Biochemist: Which surface of the target, a bacterial DUF3501 domain-containing protein, does this nanobody cover? Both chains are numbered sequentially, with no antibody scheme.

Target: MQRILRQDIRNLYEYEQLRKQFVAHIIELKKRRRIAVGPQVSFVFENRDTVQFQIQEMLRAERIVDEDKIQDEMDVYNSLIPPADALSATMFIEIVELRKIKQEIERFVGLERENRVRLELGDFQIPAIFESGHSTEFRISAVQYLTFPFSPEQKNVFCQRREPIRLRIHHPNYQHAAVLPPEMLAELSADLEGPLAPLIGGLR

Starting nanobody: QVQLVESGGGLVQAGGSLRLSCAASGFLIGSAYTAWYRQAPGKEREWVAAIDPPGDRTKYADSVKGRFTISRDNAKNTVYLQMNSLKPEDTAVYYCYVFNDEDYWGQGTQVTVSA

Folding the sequences together gives this model.
């Protein structure tokens, strides 16, 4: 998926004129890109539009107009754009009891370890790759950034949609799965196939 | 319901220090962009400092860099602004801000720095 380019970024004045429409678009887009897996974890699958929204909102919030600072924000958030033949997601851990934040977060320590968060596609399992720096042996951030890398075979199985596709968390303290709904599968298949998605029967 | 409550403002002499607190409820503060803004009398609200979840980055306005430190205590669900070497031009109402698909603002806390 192509990175956000400087020419894609609207200045603060232009963005204020477009913001209401863009917010409405992002709300609709996220209905097809957000999924809960159990009561405490949710995922948002990122694309160019969700990343551009984050960049523009941060530039707006900080009133950034300096070109070097604009590029710095772009560089940080462009890391969330799905690489070639991959999906990218932001994972959120929600804590119900504020008095127990430390205790509740500690239940998720080790979630980033091999194959504890994965996509399940027929006989294939695709472990999530966690961005480093958000966890230690003893702590985990409530927000994590994930990549799901696909082989050509896995991409074909995903895009054919012949069997349910699941997002699974298999951690000693948290075991849940969710089936990806059809509208999400359509969005994510387009992410994997790039800007000109072929017909499903006409595999690339 | 997201609620943000600032505290720690007050009157201090130039060169002094204050620590502002922003206690959050209704969401985990570690999962969202959190910032401090300030508004001096007759001026527009200006951004001061932020913590951004990607890379857990701290960012500062040039006018406060080296003097102010933003930090977060996730166990207390609270963001802090440590303000050192305060100047009369730092006098303002300081606001806590959170962005989590929507804008949320605290009520503000007054900081007054006497010459």

Structural biologist: A largely helical face and the adjoining strands and loops, where charged and hydrophobic side chains mingle. The structures, and every gain, loss or retention of binding, are computed rather than measured.

Biochemist: The binder's F99, in CDR3, rests against target F53 and E57. True or false: F99Y is predicted to cost some binding.

Structural biologist: True, predicted binding falls, and the starting design remains our reference, the best so far. The variant cannot be placed reliably on the target, so contacts offer no explanation. Perhaps the added hydroxyl lacks room or a partner.

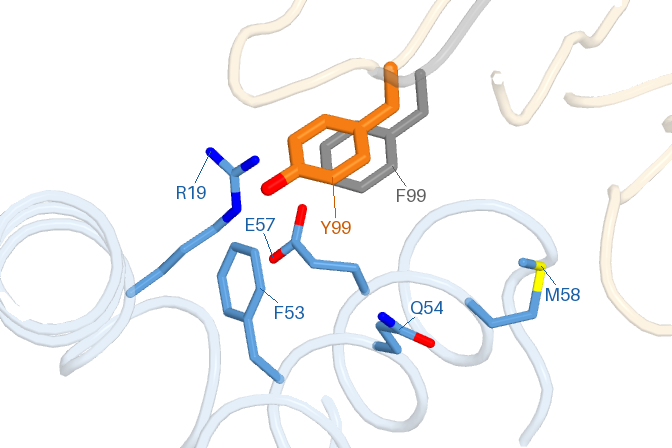
Binder mutation F99Y near target F53, E57 and M58, with the old side chain gray, the new one orange and target residues blue. The close-ups each come from a single predicted structure, whose polar contacts are dashed; only those that persist from model to model count as bonds in the text.

Biochemist: A50 in the binder's CDR2 just grazes target E62. Is the A50R variant expected to bind less well than the reference?

Structural biologist: Yes, less well, and its modelled position is uncertain. Arginine near glutamate sounds attractive, but a site holding alanine may have no space for it.

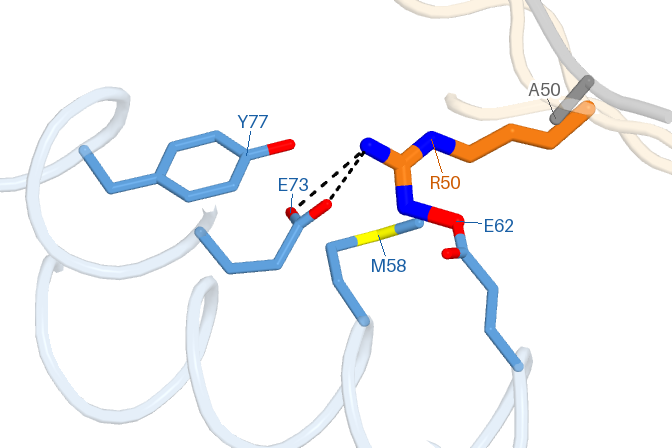
Binder mutation A50R with target M58, E62, E73 and Y77.

Biochemist: Binder Y33, in CDR1, contacts target M58, A61 and E62, and hydrogen-bonds to E62. Evaluate the effect of Y33F on affinity.

Structural biologist: Predicted affinity drops sharply, and no dependable pose emerges. Only the hydroxyl is removed, which suggests that its bond to the target's glutamate matters greatly.

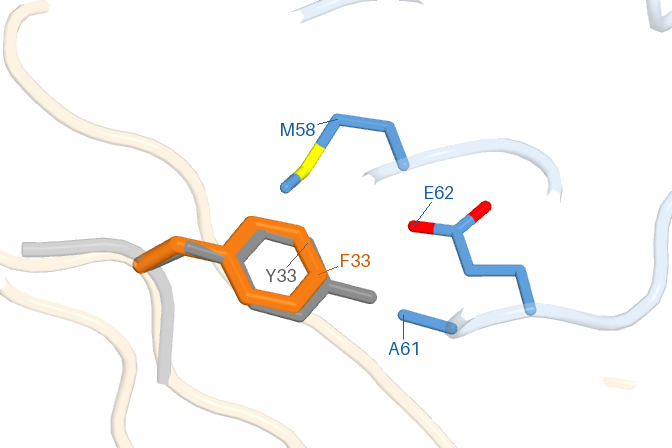
The Y33F variant laid onto the earlier design's pose, with target M58, A61 and E62.

Biochemist: F27 in the binder's CDR1 brushes target L98. True or false: F27L would weaken predicted binding.

Structural biologist: False, it stays about the same, and the reference is unchanged. Leucine makes no persistent target contact, so the ring probably contributes little to the interface.

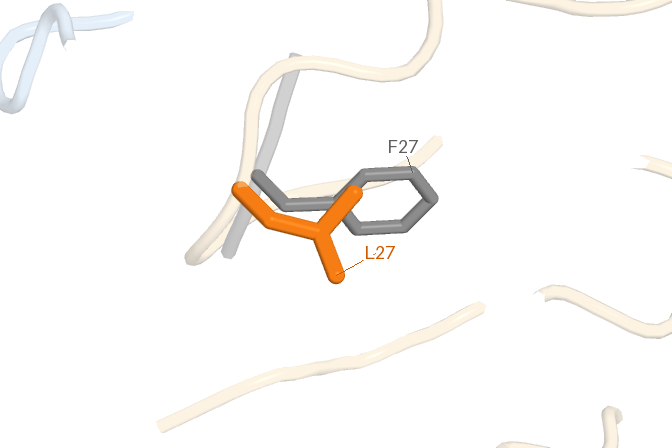
Binder mutation F27L, with no target residue close enough to draw.

Biochemist: Back to binder F99, against target F53 and E57. Does the F99L variant bind less well?

Structural biologist: No, it is predicted to bind better and becomes the reference. Leucine keeps the contact with target E57 but not F53, so contacts alone don't explain the gain. Since tyrosine does worse, I infer that this spot suits a smaller nonpolar side chain.

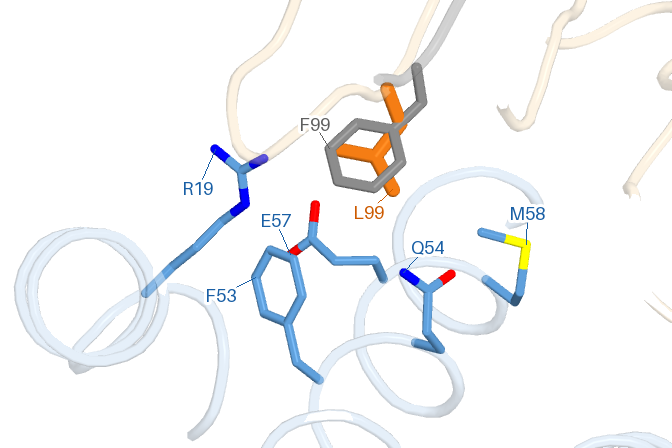
Binder mutation F99L beside target F53, Q54 and E57.

Biochemist: Binder P54, in CDR2, lies against target Y77. What does P54L do to affinity?

Structural biologist: Computed affinity rises greatly, and P54L joins F99L in the reference. Leucine reaches target V76, Y77, L80 and Y145, while its backbone hydrogen-bonds to Y145. It probably fills a hydrophobic patch that proline only partly covers. Replacing proline also frees a backbone NH and may let the loop settle differently.

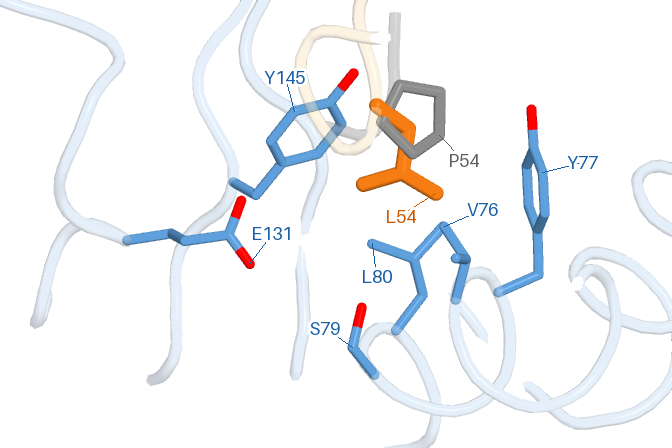
Binder mutation P54L among target V76, Y77, L80 and Y145.

Biochemist: Binder G55, in CDR2, has no stable target contact, and Y97, in CDR3, skims target E57 and A61. True or false: G55F+Y97L would cost binding.

Structural biologist: False, predicted binding improves, and both mutations enter the reference. F55 covers target V76, Y77 and L80, while L97 has no consistent partner. Binder L54 shifts from target V76 toward V143 and Q144, and binder D56 meets target H134. Binder D52 is no longer close to the like-charged target E73, though binder S31 loses target F92. Burying more hydrophobic surface may help, but this variant cannot divide the credit between the mutations.

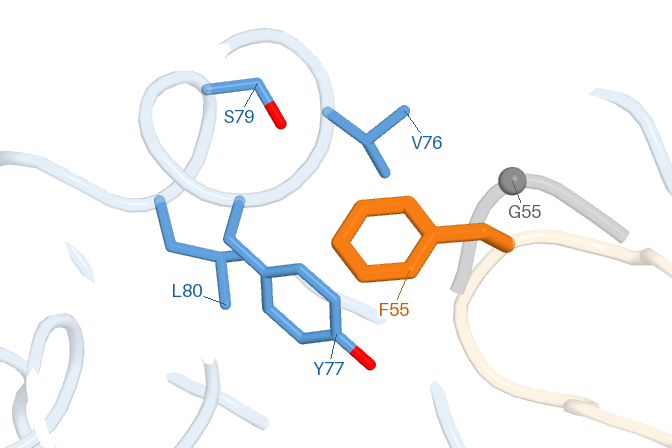
Binder mutation G55F with target V76, Y77, S79 and L80.

Biochemist: L28 in the binder's CDR1 nestles among target I95, I101 and A142. Does the L28D variant bind less well than the reference?

Structural biologist: Yes, far less well in the prediction. Aspartate only brushes target I93, I95 and A142. Elsewhere, binder D101 loses its salt bridge to target K30 and some packing goes, although binder D62 gains a bridge to target K69. The likely problem is a charge in a greasy patch that cannot replace its bound water.

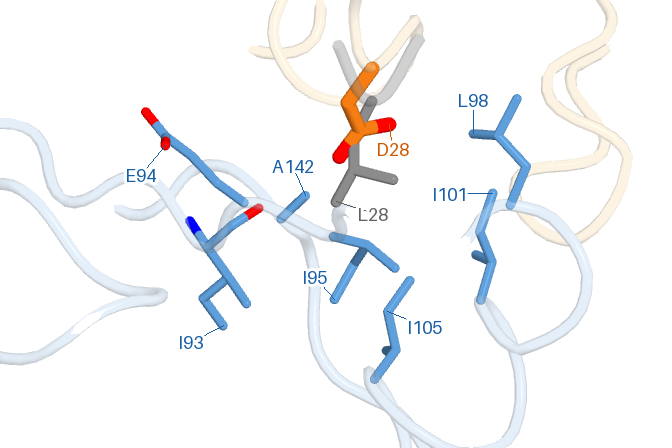
Binder mutation L28D near target I93, I95, I101 and A142.

Biochemist: Binder L97 has no regular contact with the target. Evaluate the reversal, L97Y.

Structural biologist: Predicted affinity decreases, so leucine stays. Tyrosine lightly touches target R60 and A61, and binder N77 picks up target L98. This isolates position 97: with F55 present, leucine is preferred, although the contacts don't show why.

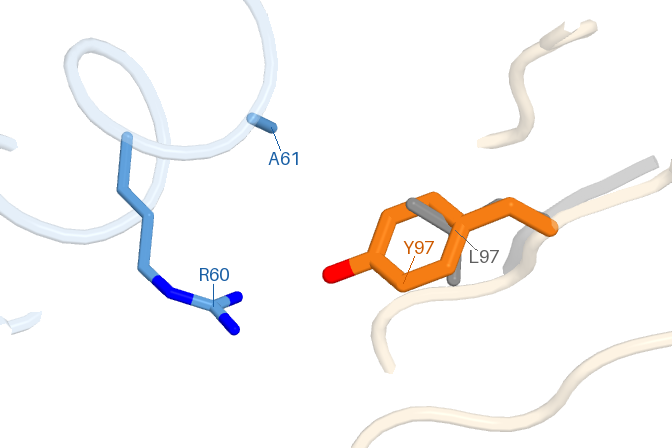
Binder mutation L97Y beside target R60 and A61.

Biochemist: In the binder's CDR3, N100 grazes target F53, while D103 forms salt bridges with target R19 and R60, near the like-charged E57. True or false: N100I+D103N would lose some binding.

Structural biologist: True, modelled binding weakens. I100 finds no lasting partner, N103 only skims those arginines, and binder L99 loses target E57. Giving up the salt bridges may outweigh any relief from repulsion, but either mutation could be responsible.

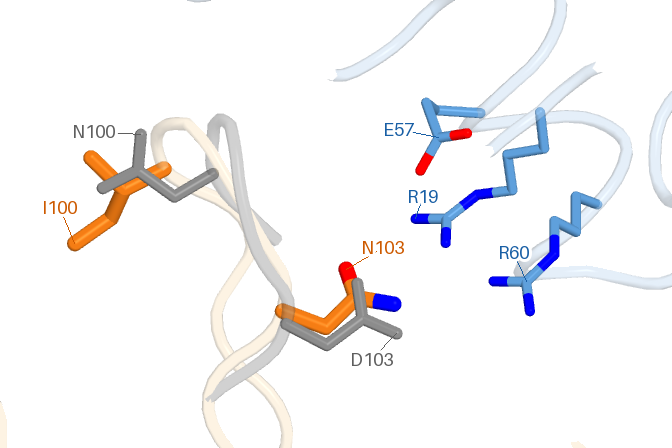
Binder mutations N100I+D103N with target R19, E57 and R60.

Biochemist: Binder G26, in CDR1, makes only glancing contact with target L98. Is the G26F variant expected to bind less well?

Structural biologist: No, about as well, and the reference stands. The ring doesn't settle against the target, so it presumably buries nothing useful.

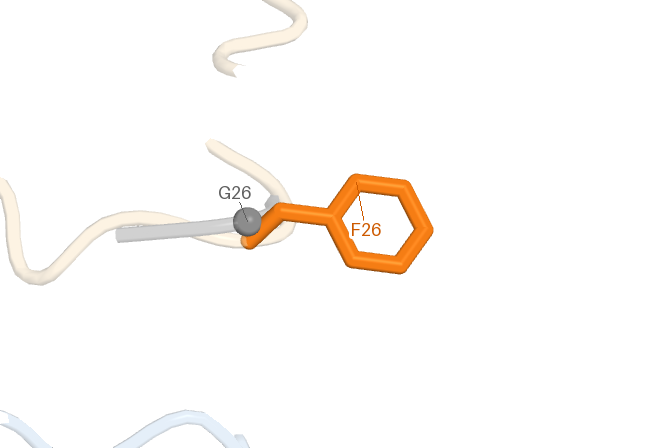
Binder mutation G26F, with no target residue within drawing distance.

Biochemist: Take binder N100 again, beside target F53, and D103, paired with target R19 and R60. How does N100L+D103E affect affinity?

Structural biologist: Computed affinity decreases. L100 has no sustained contact. E103 keeps the bridge to target R60 and remains near E57, but loses the bridge to R19, and the packing of binder L54 and F55 rearranges. Keeping the charge is not enough in this pair. Aspartate's shorter reach may matter, or the loss of N100, common to both double variants, may disturb the loop.

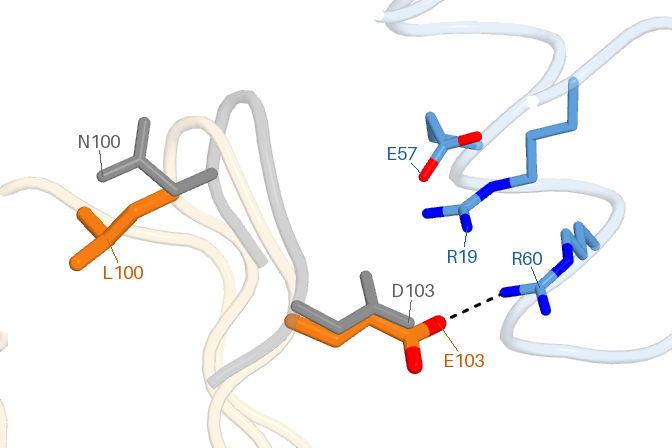
Binder mutations N100L+D103E with target R19, E57 and R60.

Biochemist: Binder S31, in CDR1, touches target A142. Binder D101, in CDR3, lies against target K30 and forms salt bridges with K30 and R34. True or false: S31L+D101Y would cost binding.

Structural biologist: False, predicted binding is retained, though neither mutation is carried forward. L31 contacts target F92, E94 and A142. Y101 lies against target V23, I27 and F53, with a hydrogen bond to K30 and a backbone hydrogen bond to R19. However, the salt bridges go, and binder L28 and N77 lose target I101. The gains and losses may cancel, and the separate effects are unknown.

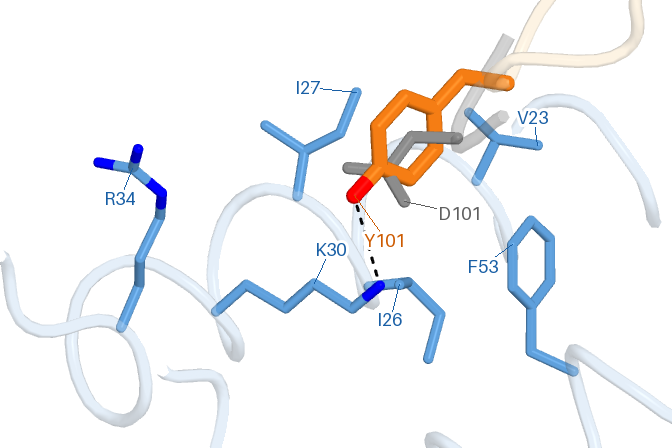
Binder mutation D101Y among target V23, I27, K30, R34 and F53.

Biochemist: Binder P53, in CDR2, sits against target V143 and makes a backbone hydrogen bond to H134. Does the P53Y variant bind less well than the reference?

Structural biologist: Yes, the predicted loss is large. Tyrosine still meets target V143, but the hydrogen bond disappears. Binder L54 loses target V143 and Q144, and binder D56 loses target H134. Proline probably holds the loop in a shape that presents its neighbours, which a bulky ring disrupts.

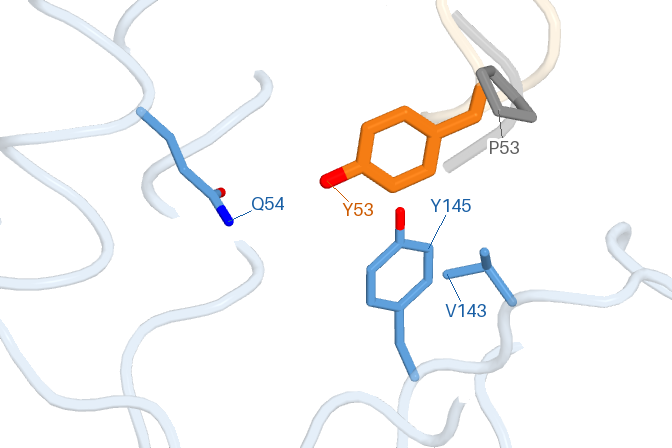
Binder mutation P53Y near target Q54, V143 and Y145.

Biochemist: I29 in the binder's CDR1 has no persistent target contact. Evaluate I29L.

Structural biologist: There is no discernible effect on predicted affinity, so we keep the reference. Leucine doesn't engage the target either, as seems reasonable for so conservative a swap. Binder D52 loses its hydrogen bond to target Y77 without evident cost.

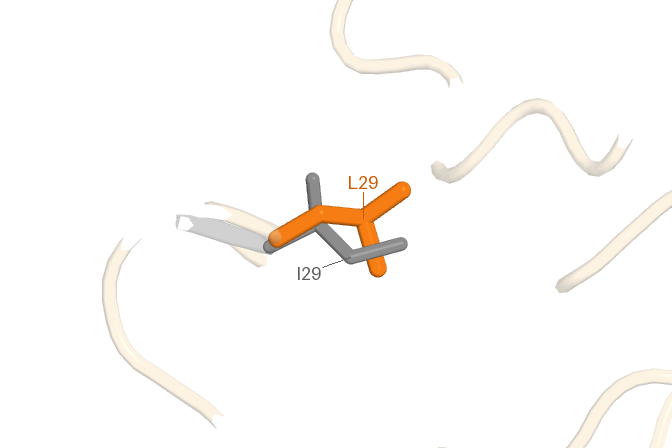
Binder mutation I29L, with no target residue near enough to show.

Biochemist: Binder D56, in CDR2, leans on target H134. True or false: D56W would reduce binding.

Structural biologist: False, computed binding is about the same, and the reference holds. Tryptophan touches target H134 and S141, while the bond from binder D52 to target Y77 again disappears. Tolerance of such different side chains suggests a partly exposed position at the rim.

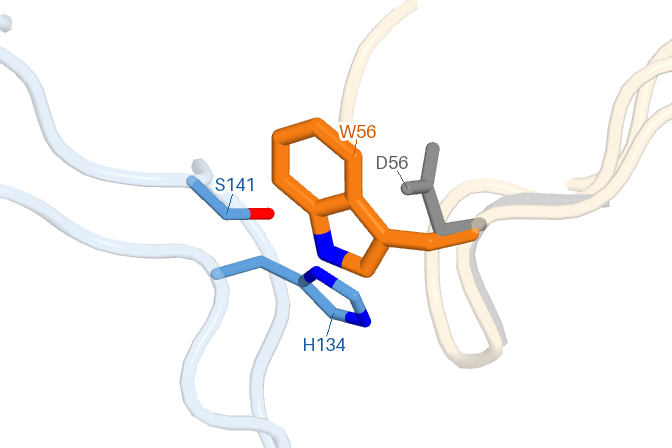
Binder mutation D56W beside target H134 and S141.

Biochemist: Binder R57, in CDR2, forms a salt bridge with target E73 and rests on V76. Does the R57D variant bind less well?

Structural biologist: Yes, it is predicted to bind far less well. Aspartate holds neither contact, and packing is lost between binder L54, D56 and K59 and target L80, H134 and E62, respectively. The likely cause is reversing the charge beside an acidic patch while removing arginine's long reach.

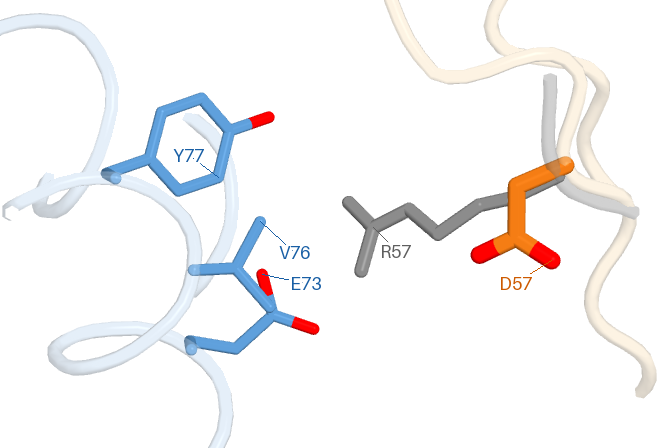
Binder mutation R57D with target E73, V76 and Y77.

Biochemist: Which design comes out best overall?

Structural biologist: The one carrying P54L+G55F+Y97L+F99L. It is predicted to bind far better than the start, with a confidently modelled interface.

Its sequence: QVQLVESGGGLVQAGGSLRLSCAASGFLIGSAYTAWYRQAPGKEREWVAAIDPLFDRTKYADSVKGRFTISRDNAKNTVYLQMNSLKPEDTAVYYCLVLNDEDYWGQGTQVTVSA

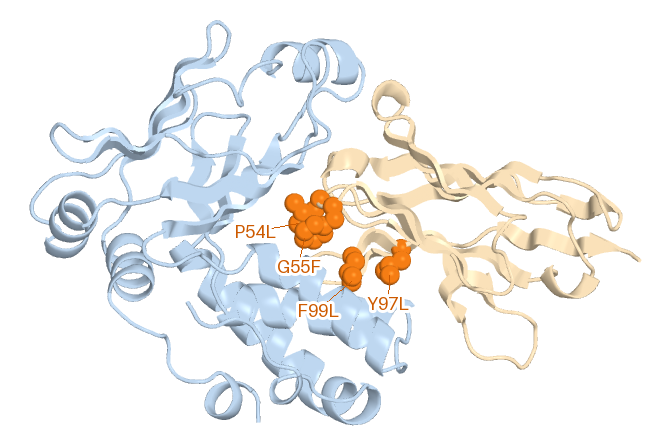
The whole final complex, with the target pale blue, the binder pale orange and side chains that differ from the start as orange spheres.

Biochemist: So what does this target want from a binder?

Structural biologist: The predictions favor hydrophobic cover in two places. Binder L54 and F55 spread over target V76, Y77, L80, V143 and Y145, with the clearest evidence for L54, and P53 appears to support them. Binder L28 covers target I95, I101 and A142.

They also favor matched polar partners: the hydroxyl of binder Y33 for target E62, and a long, positive side chain at binder 57 for target E73. In the binder's CDR3, leucine is preferred to the aromatics tried at 97 and 99, and N100 and D103 are best kept together, with the aspartate facing target R19 and R60.

For predicted affinity, avoid aspartate at binder 28 or 57, arginine at 50, phenylalanine at 33 and tyrosine at 53. Binder positions 26, 27, 29 and 56 tolerate the mutations tried, but gain nothing clear from them.